Editing a minibinder against a tetratricopeptide repeat protein

The target was a tetratricopeptide repeat protein from Microcoleaceae. Its binding site spanned several helices and their connecting loops, mixing nonpolar patches with charged side chains and exposed backbone. All structures were modeled, and the effects on binding were estimated from them without any experimental test.

Target sequence: MFFPTDLLNIGFCQIEMRELESAMEIFVKLKTSRDEIGINSYSIDVGLAFLNSCVGAKKEAEDLAEKLYVDRENSQLVGTGYKLVFLAATYQNLGETEKALSLYRQAIARSDQNQYSTIKAKALNGIAALYREQGEFDQALLHLAEATQILDRSNKLNRAEACYQLALTEQ

Starting binder, with 70 residues and three helices: SEEEEELERLEDHFADVFLSVVGRILDRLADRGSYSRADALEVLRVAERELRARGVTDDQIERVEFFIRD

Each mutant was made from the best design so far, called the reference, and compared with it. Edits always refer to the binder.

1. H13Q+L26M changed two residues in the binder's first helix, where H13 lay against target Y116 and L26 against target M17 and L157. The pair was predicted to boost binding and became the reference. Q13 still met target Y116, M26 kept only target M17, and binder D12 gained a salt bridge to target R110. Flexible methionine may have let the helix settle differently, but neither edit was tested alone.

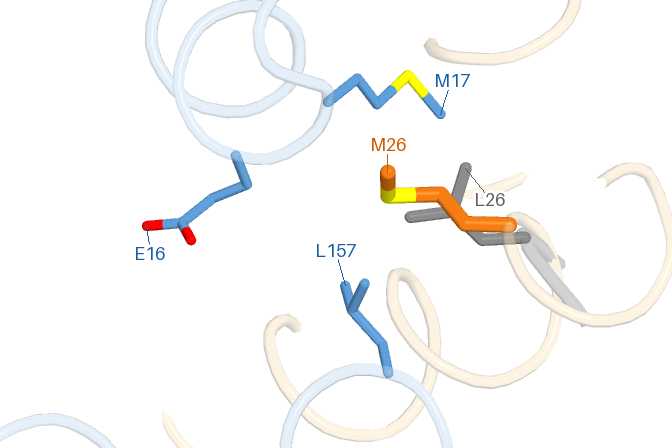
L26M beside target E16, M17 and L157, with the old side chain gray, the new one orange and target residues blue. Here and below, any dashes link polar atoms that lie close in one sampled model; the text follows the consensus of the predictions, so the two can differ.

2. D16K+G23F+F66Y came next. Binder D16 had hydrogen-bonded to the backbone of target S117, T118 and I119, while G23 grazed target N155 and F66 grazed target L8 and N40. Predicted binding diminished sharply, and the edits were dropped. The mutant could not be placed on the target with confidence. Aspartate can accept hydrogen bonds from backbone amides and lysine cannot, making D16K a plausible cause, although the other edits may have contributed.

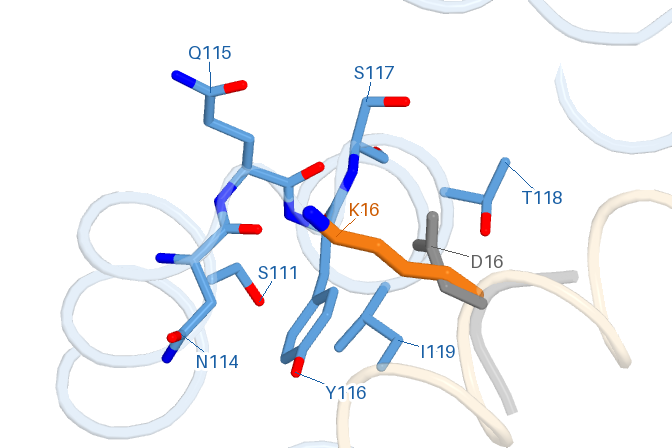
D16K with target Y116, S117, T118 and I119.

3. In E4D+D27N+L44E, the outgoing E4 had brushed target Q76 and L77, D27 had rested on target K156, and L44, in the second helix, had covered target N9 and I10. The combination was predicted to diminish binding greatly, so the reference stood. D4 made no lasting contact and N27 stayed on target K156, but E44 sat near target D6. Replacing nonpolar packing with repulsion between two acids was the likeliest problem.

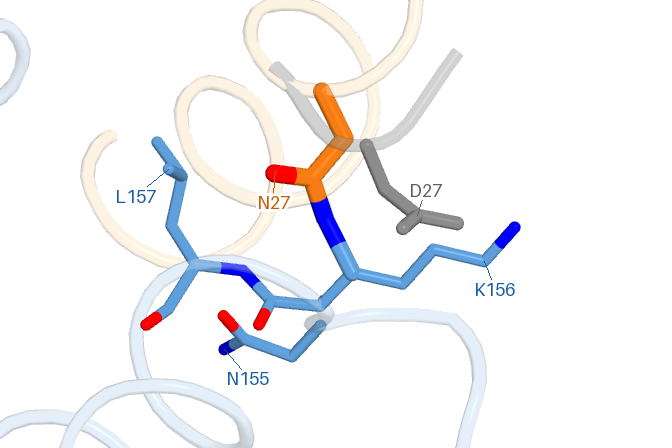
D27N near target N155, K156 and L157.

4. Y35L+F67Y altered two aromatic residues. Y35, in a binder loop, had leaned on target M17 and hydrogen-bonded through its backbone to target E19; F67, in the third helix, had touched target F12 and Y82. Modeled binding was greatly diminished, and neither edit was kept. No reliable bound arrangement emerged, so contacts could not show whether the lost ring or the added hydroxyl mattered more.

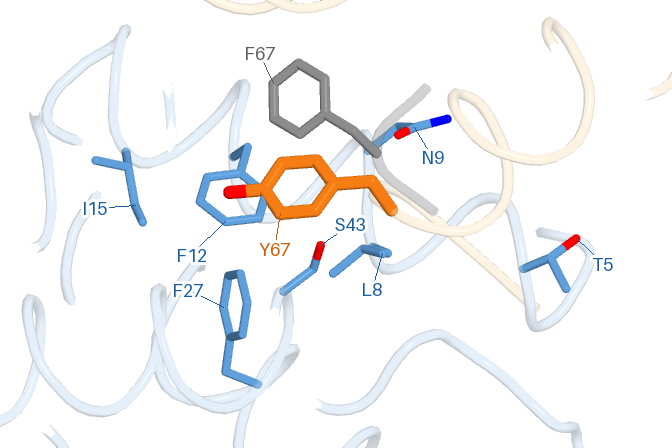
F67Y among target L8, N9, F12 and S43.

5. L19Y+L41M replaced two leucines. L19 had nestled among target E16, Y82, T118, I119 and K122, and L41 had met target F2 and I10. This mutant was predicted to diminish binding and was set aside. M41 preserved both contacts, whereas Y19 retained only target E16, suggesting that a long, flat ring fitted this hollow less well than branched leucine.

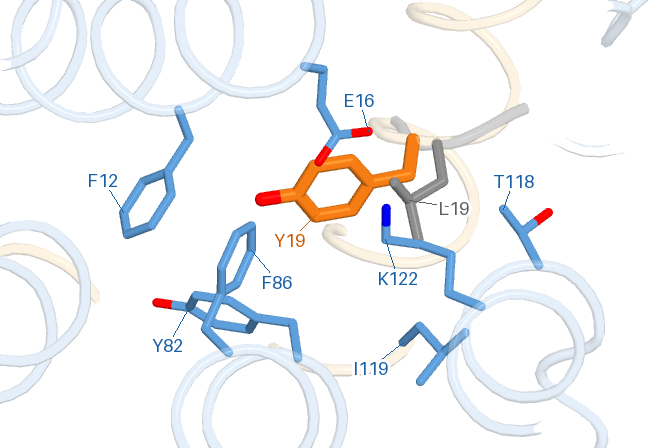
L19Y with target E16, Y82, T118, I119 and K122.

6. E8A+I68M+D70Q edited both ends of the binder. E8 had touched target Q76 and T80 and formed a salt bridge with target R110, while I68 and D70 had no consistent partners. A boost in binding was predicted, and all three edits were carried forward. A8 still touched target Q76, and the backbones of A8, M68 and Q70 hydrogen-bonded to target R110, S43 and N40, respectively. Closer engagement of the binder's C-terminal end may have outweighed the lost salt bridge.

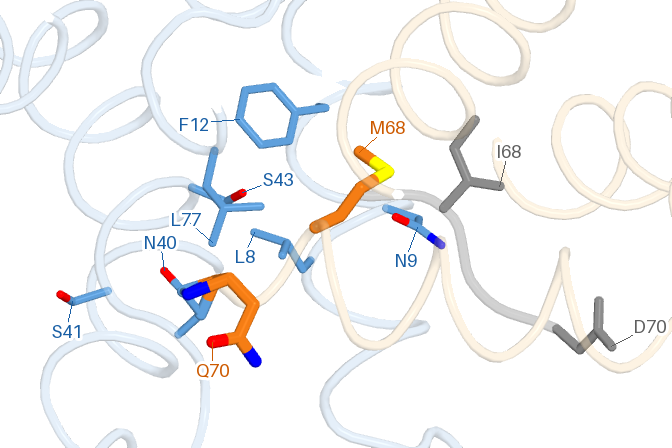
I68M and D70Q near target N40, S41, S43 and L77.

7. R69L replaced a third-helix arginine that had hydrogen-bonded to target T5, touched target I39 and paired backbone to backbone with target N40. This single edit was predicted to boost binding, giving a new reference. L69 settled against target P4, T5 and L8, and its backbone bonded to target S41. That largely nonpolar patch probably suited leucine better than a long, charged side chain.

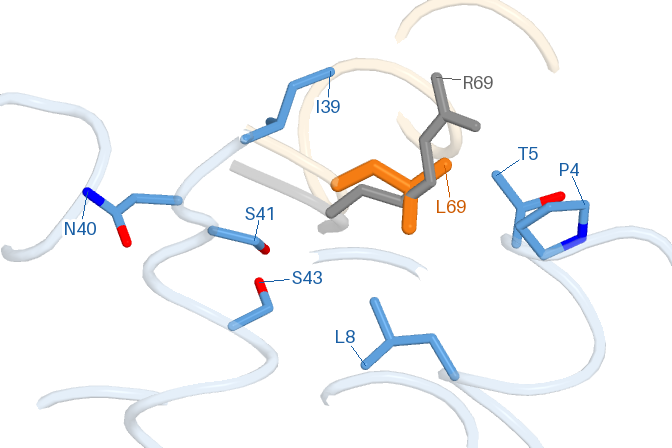
R69L beside target P4, T5, L8, N40 and S41.

8. S20D+G23D added two acids to the first helix, where S20 had skimmed target T118 and S154 and G23 had lacked a steady partner. Binding was predicted to diminish, leaving the reference in place. D20 made only glancing contacts, while D23 met target N155, K156 and L157 and bonded to the backbone of the latter two. However, binder D16 lost some hydrogen bonding to target T118, and binder V22 left target M17. Making room for D23 may have shifted the helix.

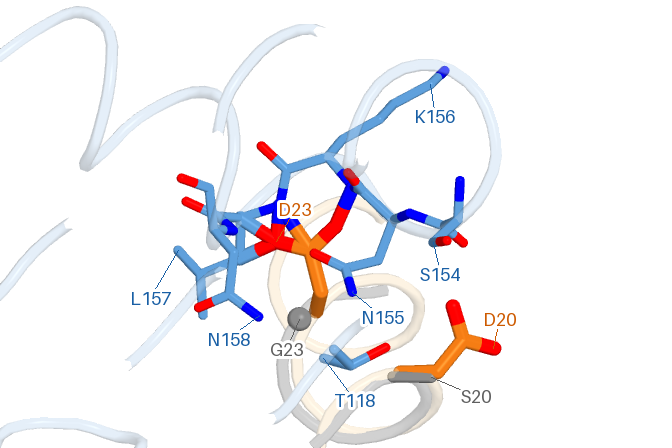
S20D and G23D with target T118, S154, N155, K156 and L157.

9. Y35H+R37Q involved the loop and the second helix. Y35 had touched target M17 and bonded through its backbone to target Q14 and E19. R37 had lain across target I10 and I26, with hydrogen bonds to target S22 and a salt bridge to target E25. The edits diminished predicted binding and were discarded. H35 kept target M17 and E19 but lost target Q14, and Q37 touched only target F2 and I10. The shorter side chains may have covered this edge of the site less well, though their effects could not be separated.

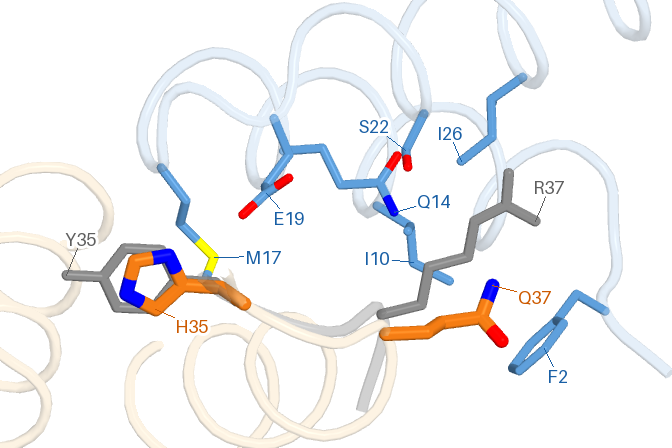
Y35H and R37Q near target I10, Q14, M17, E19, S22 and I26.

10. E4N+D16M exchanged E4, in faint contact with target Q76, and D16, bonded to the backbone of target S117, T118 and I119. Binding was expected to diminish severely, and the reference was retained. The mutant had no trustworthy position on the target. Methionine, like lysine, cannot reproduce aspartate's hydrogen bonds, which again suggested a need for D16, although E4N was not ruled out.

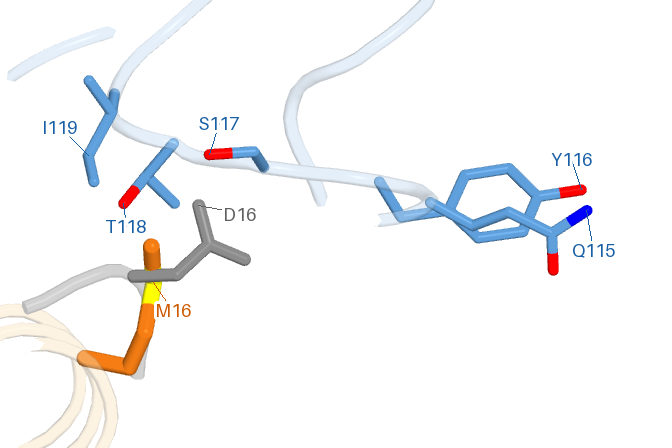
D16M beside target Y116, S117, T118 and I119.

11. S20D+F66E changed two lightly engaged residues, S20 near target T118 and S154 and F66 near target T5. Predicted binding was essentially unchanged, so neither edit was adopted. D20 hydrogen-bonded to target N155 and E66 rested on target T5. These gains were perhaps offset as binder D16 lost some bonding to target T118 and binder V22 parted from target M17.

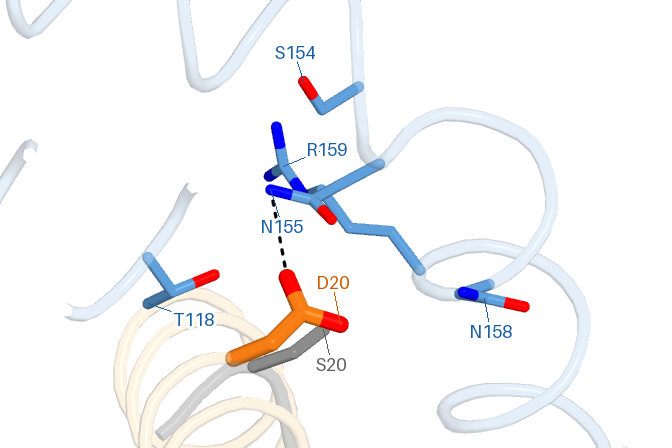
S20D with target T118, S154 and N155.

12. F14Y+A47T modified F14, which only just reached target N9, and A47, which had no stable contact. The pair was predicted to leave binding about the same, and the reference stayed. Y14 and T47 were as peripheral as their predecessors, so their hydroxyls probably had little to act on.

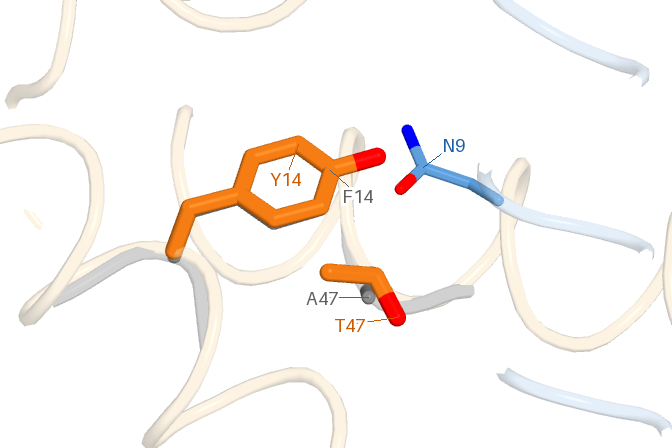
F14Y and A47T shown with target N9.

13. F14Y+S20D combined two earlier edits, at positions that had grazed target N9 and target T118 and S154, respectively. Together they were predicted to boost binding, and both entered the reference. Y14 remained marginal, but D20 hydrogen-bonded to target S154, binder F18 gained target Y82, and binder V22 gained target C13. The first helix may have seated better, though the contacts did not explain why this pairing differed from earlier ones.

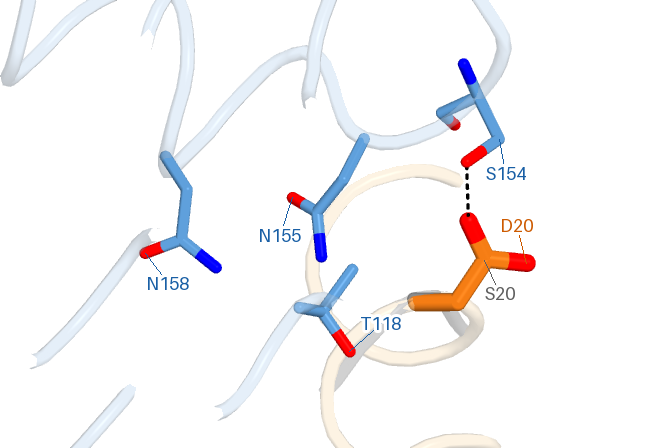
S20D near target T118, S154, N155 and N158.

14. G23D+E65L replaced G23, now brushing target N155 and L157, and E65, which lay on target T5. The prediction was diminished binding, and the pair was dropped. L65 kept target T5, and D23 again bonded to the backbone of target K156 and L157, while binder V22 lost target C13. Every mutant that enlarged G23 had fared worse, suggesting that this position had little room, though none changed it alone.

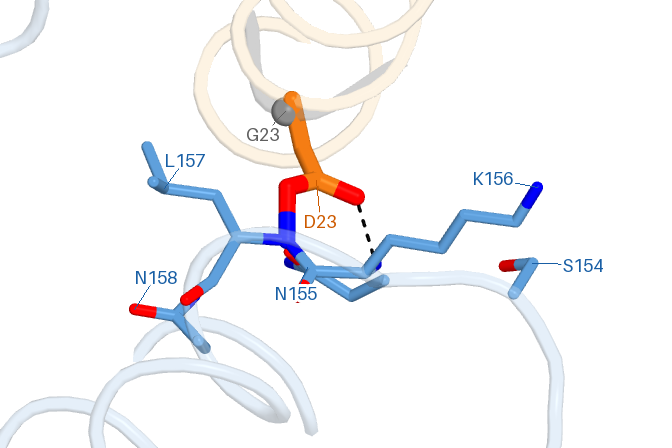
G23D beside target N155, K156 and L157.

15. R37L+E65L put leucines in place of R37, which had engaged target I10, S22, E25 and I26, and E65, which had touched target T5. Modeled binding held about level, and the reference was kept. L37 retained only target I10, and L65 stayed on target T5. The arginine's polar contacts thus seemed dispensable here, perhaps because binder Y14 gained a hydrogen bond to target N9 and binder L44 gained contact with target I10.

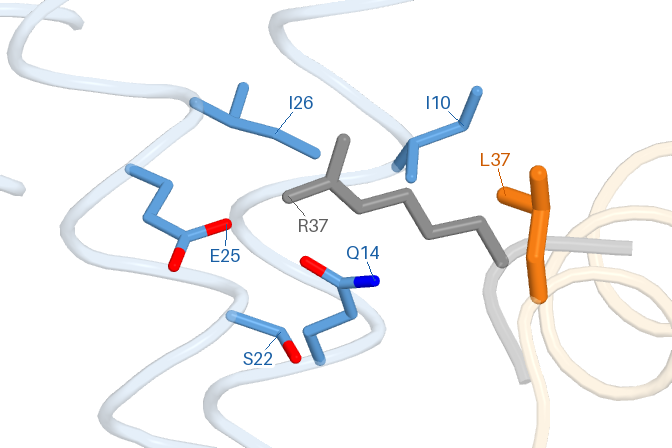
R37L among target I10, S22, E25 and I26.

The best design overall was mutant 13, which carried E8A+H13Q+F14Y+S20D+L26M+I68M+R69L+D70Q. These edits were predicted to boost binding greatly over the starting binder, and the interface was modeled with confidence.

Final sequence: SEEEEELARLEDQYADVFLDVVGRIMDRLADRGSYSRADALEVLRVAERELRARGVTDDQIERVEFFMLQ

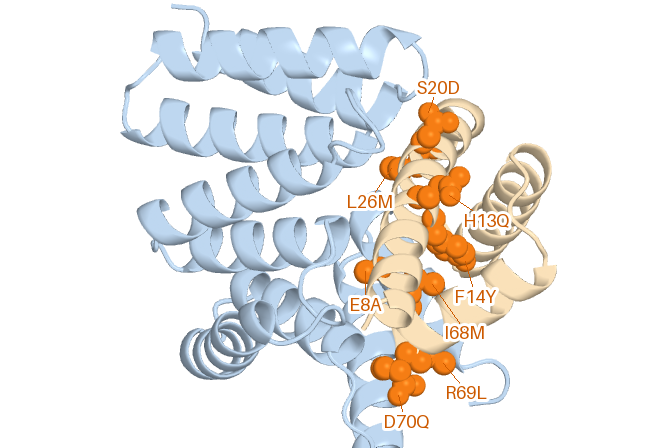
The final complex, with the target pale blue, the binder pale orange and side chains that differ from the start as orange spheres.

The predictions favored an interface carried by the binder's first helix: aspartate at 16 for the target backbone around T118 and I119, leucine at 19 for the hollow beside target Y82, and nonpolar residues at 18, 22 and 26 over target C13 and M17. Acids at binder 11, 12 and 27 paired with target K83, R110 and K156. In the third helix, leucine at 69 against target P4, T5 and L8 was the only gain traced to a single edit; the others were favored in combination. The predictions also supported keeping binder G23, Y35, L44 and F67, while position 37 was more negotiable. With the caution due to grouped edits, they argued against removing the acid at 16, placing a ring at 19, enlarging 23 even for new hydrogen bonds, or putting an acid at 44 beside target D6.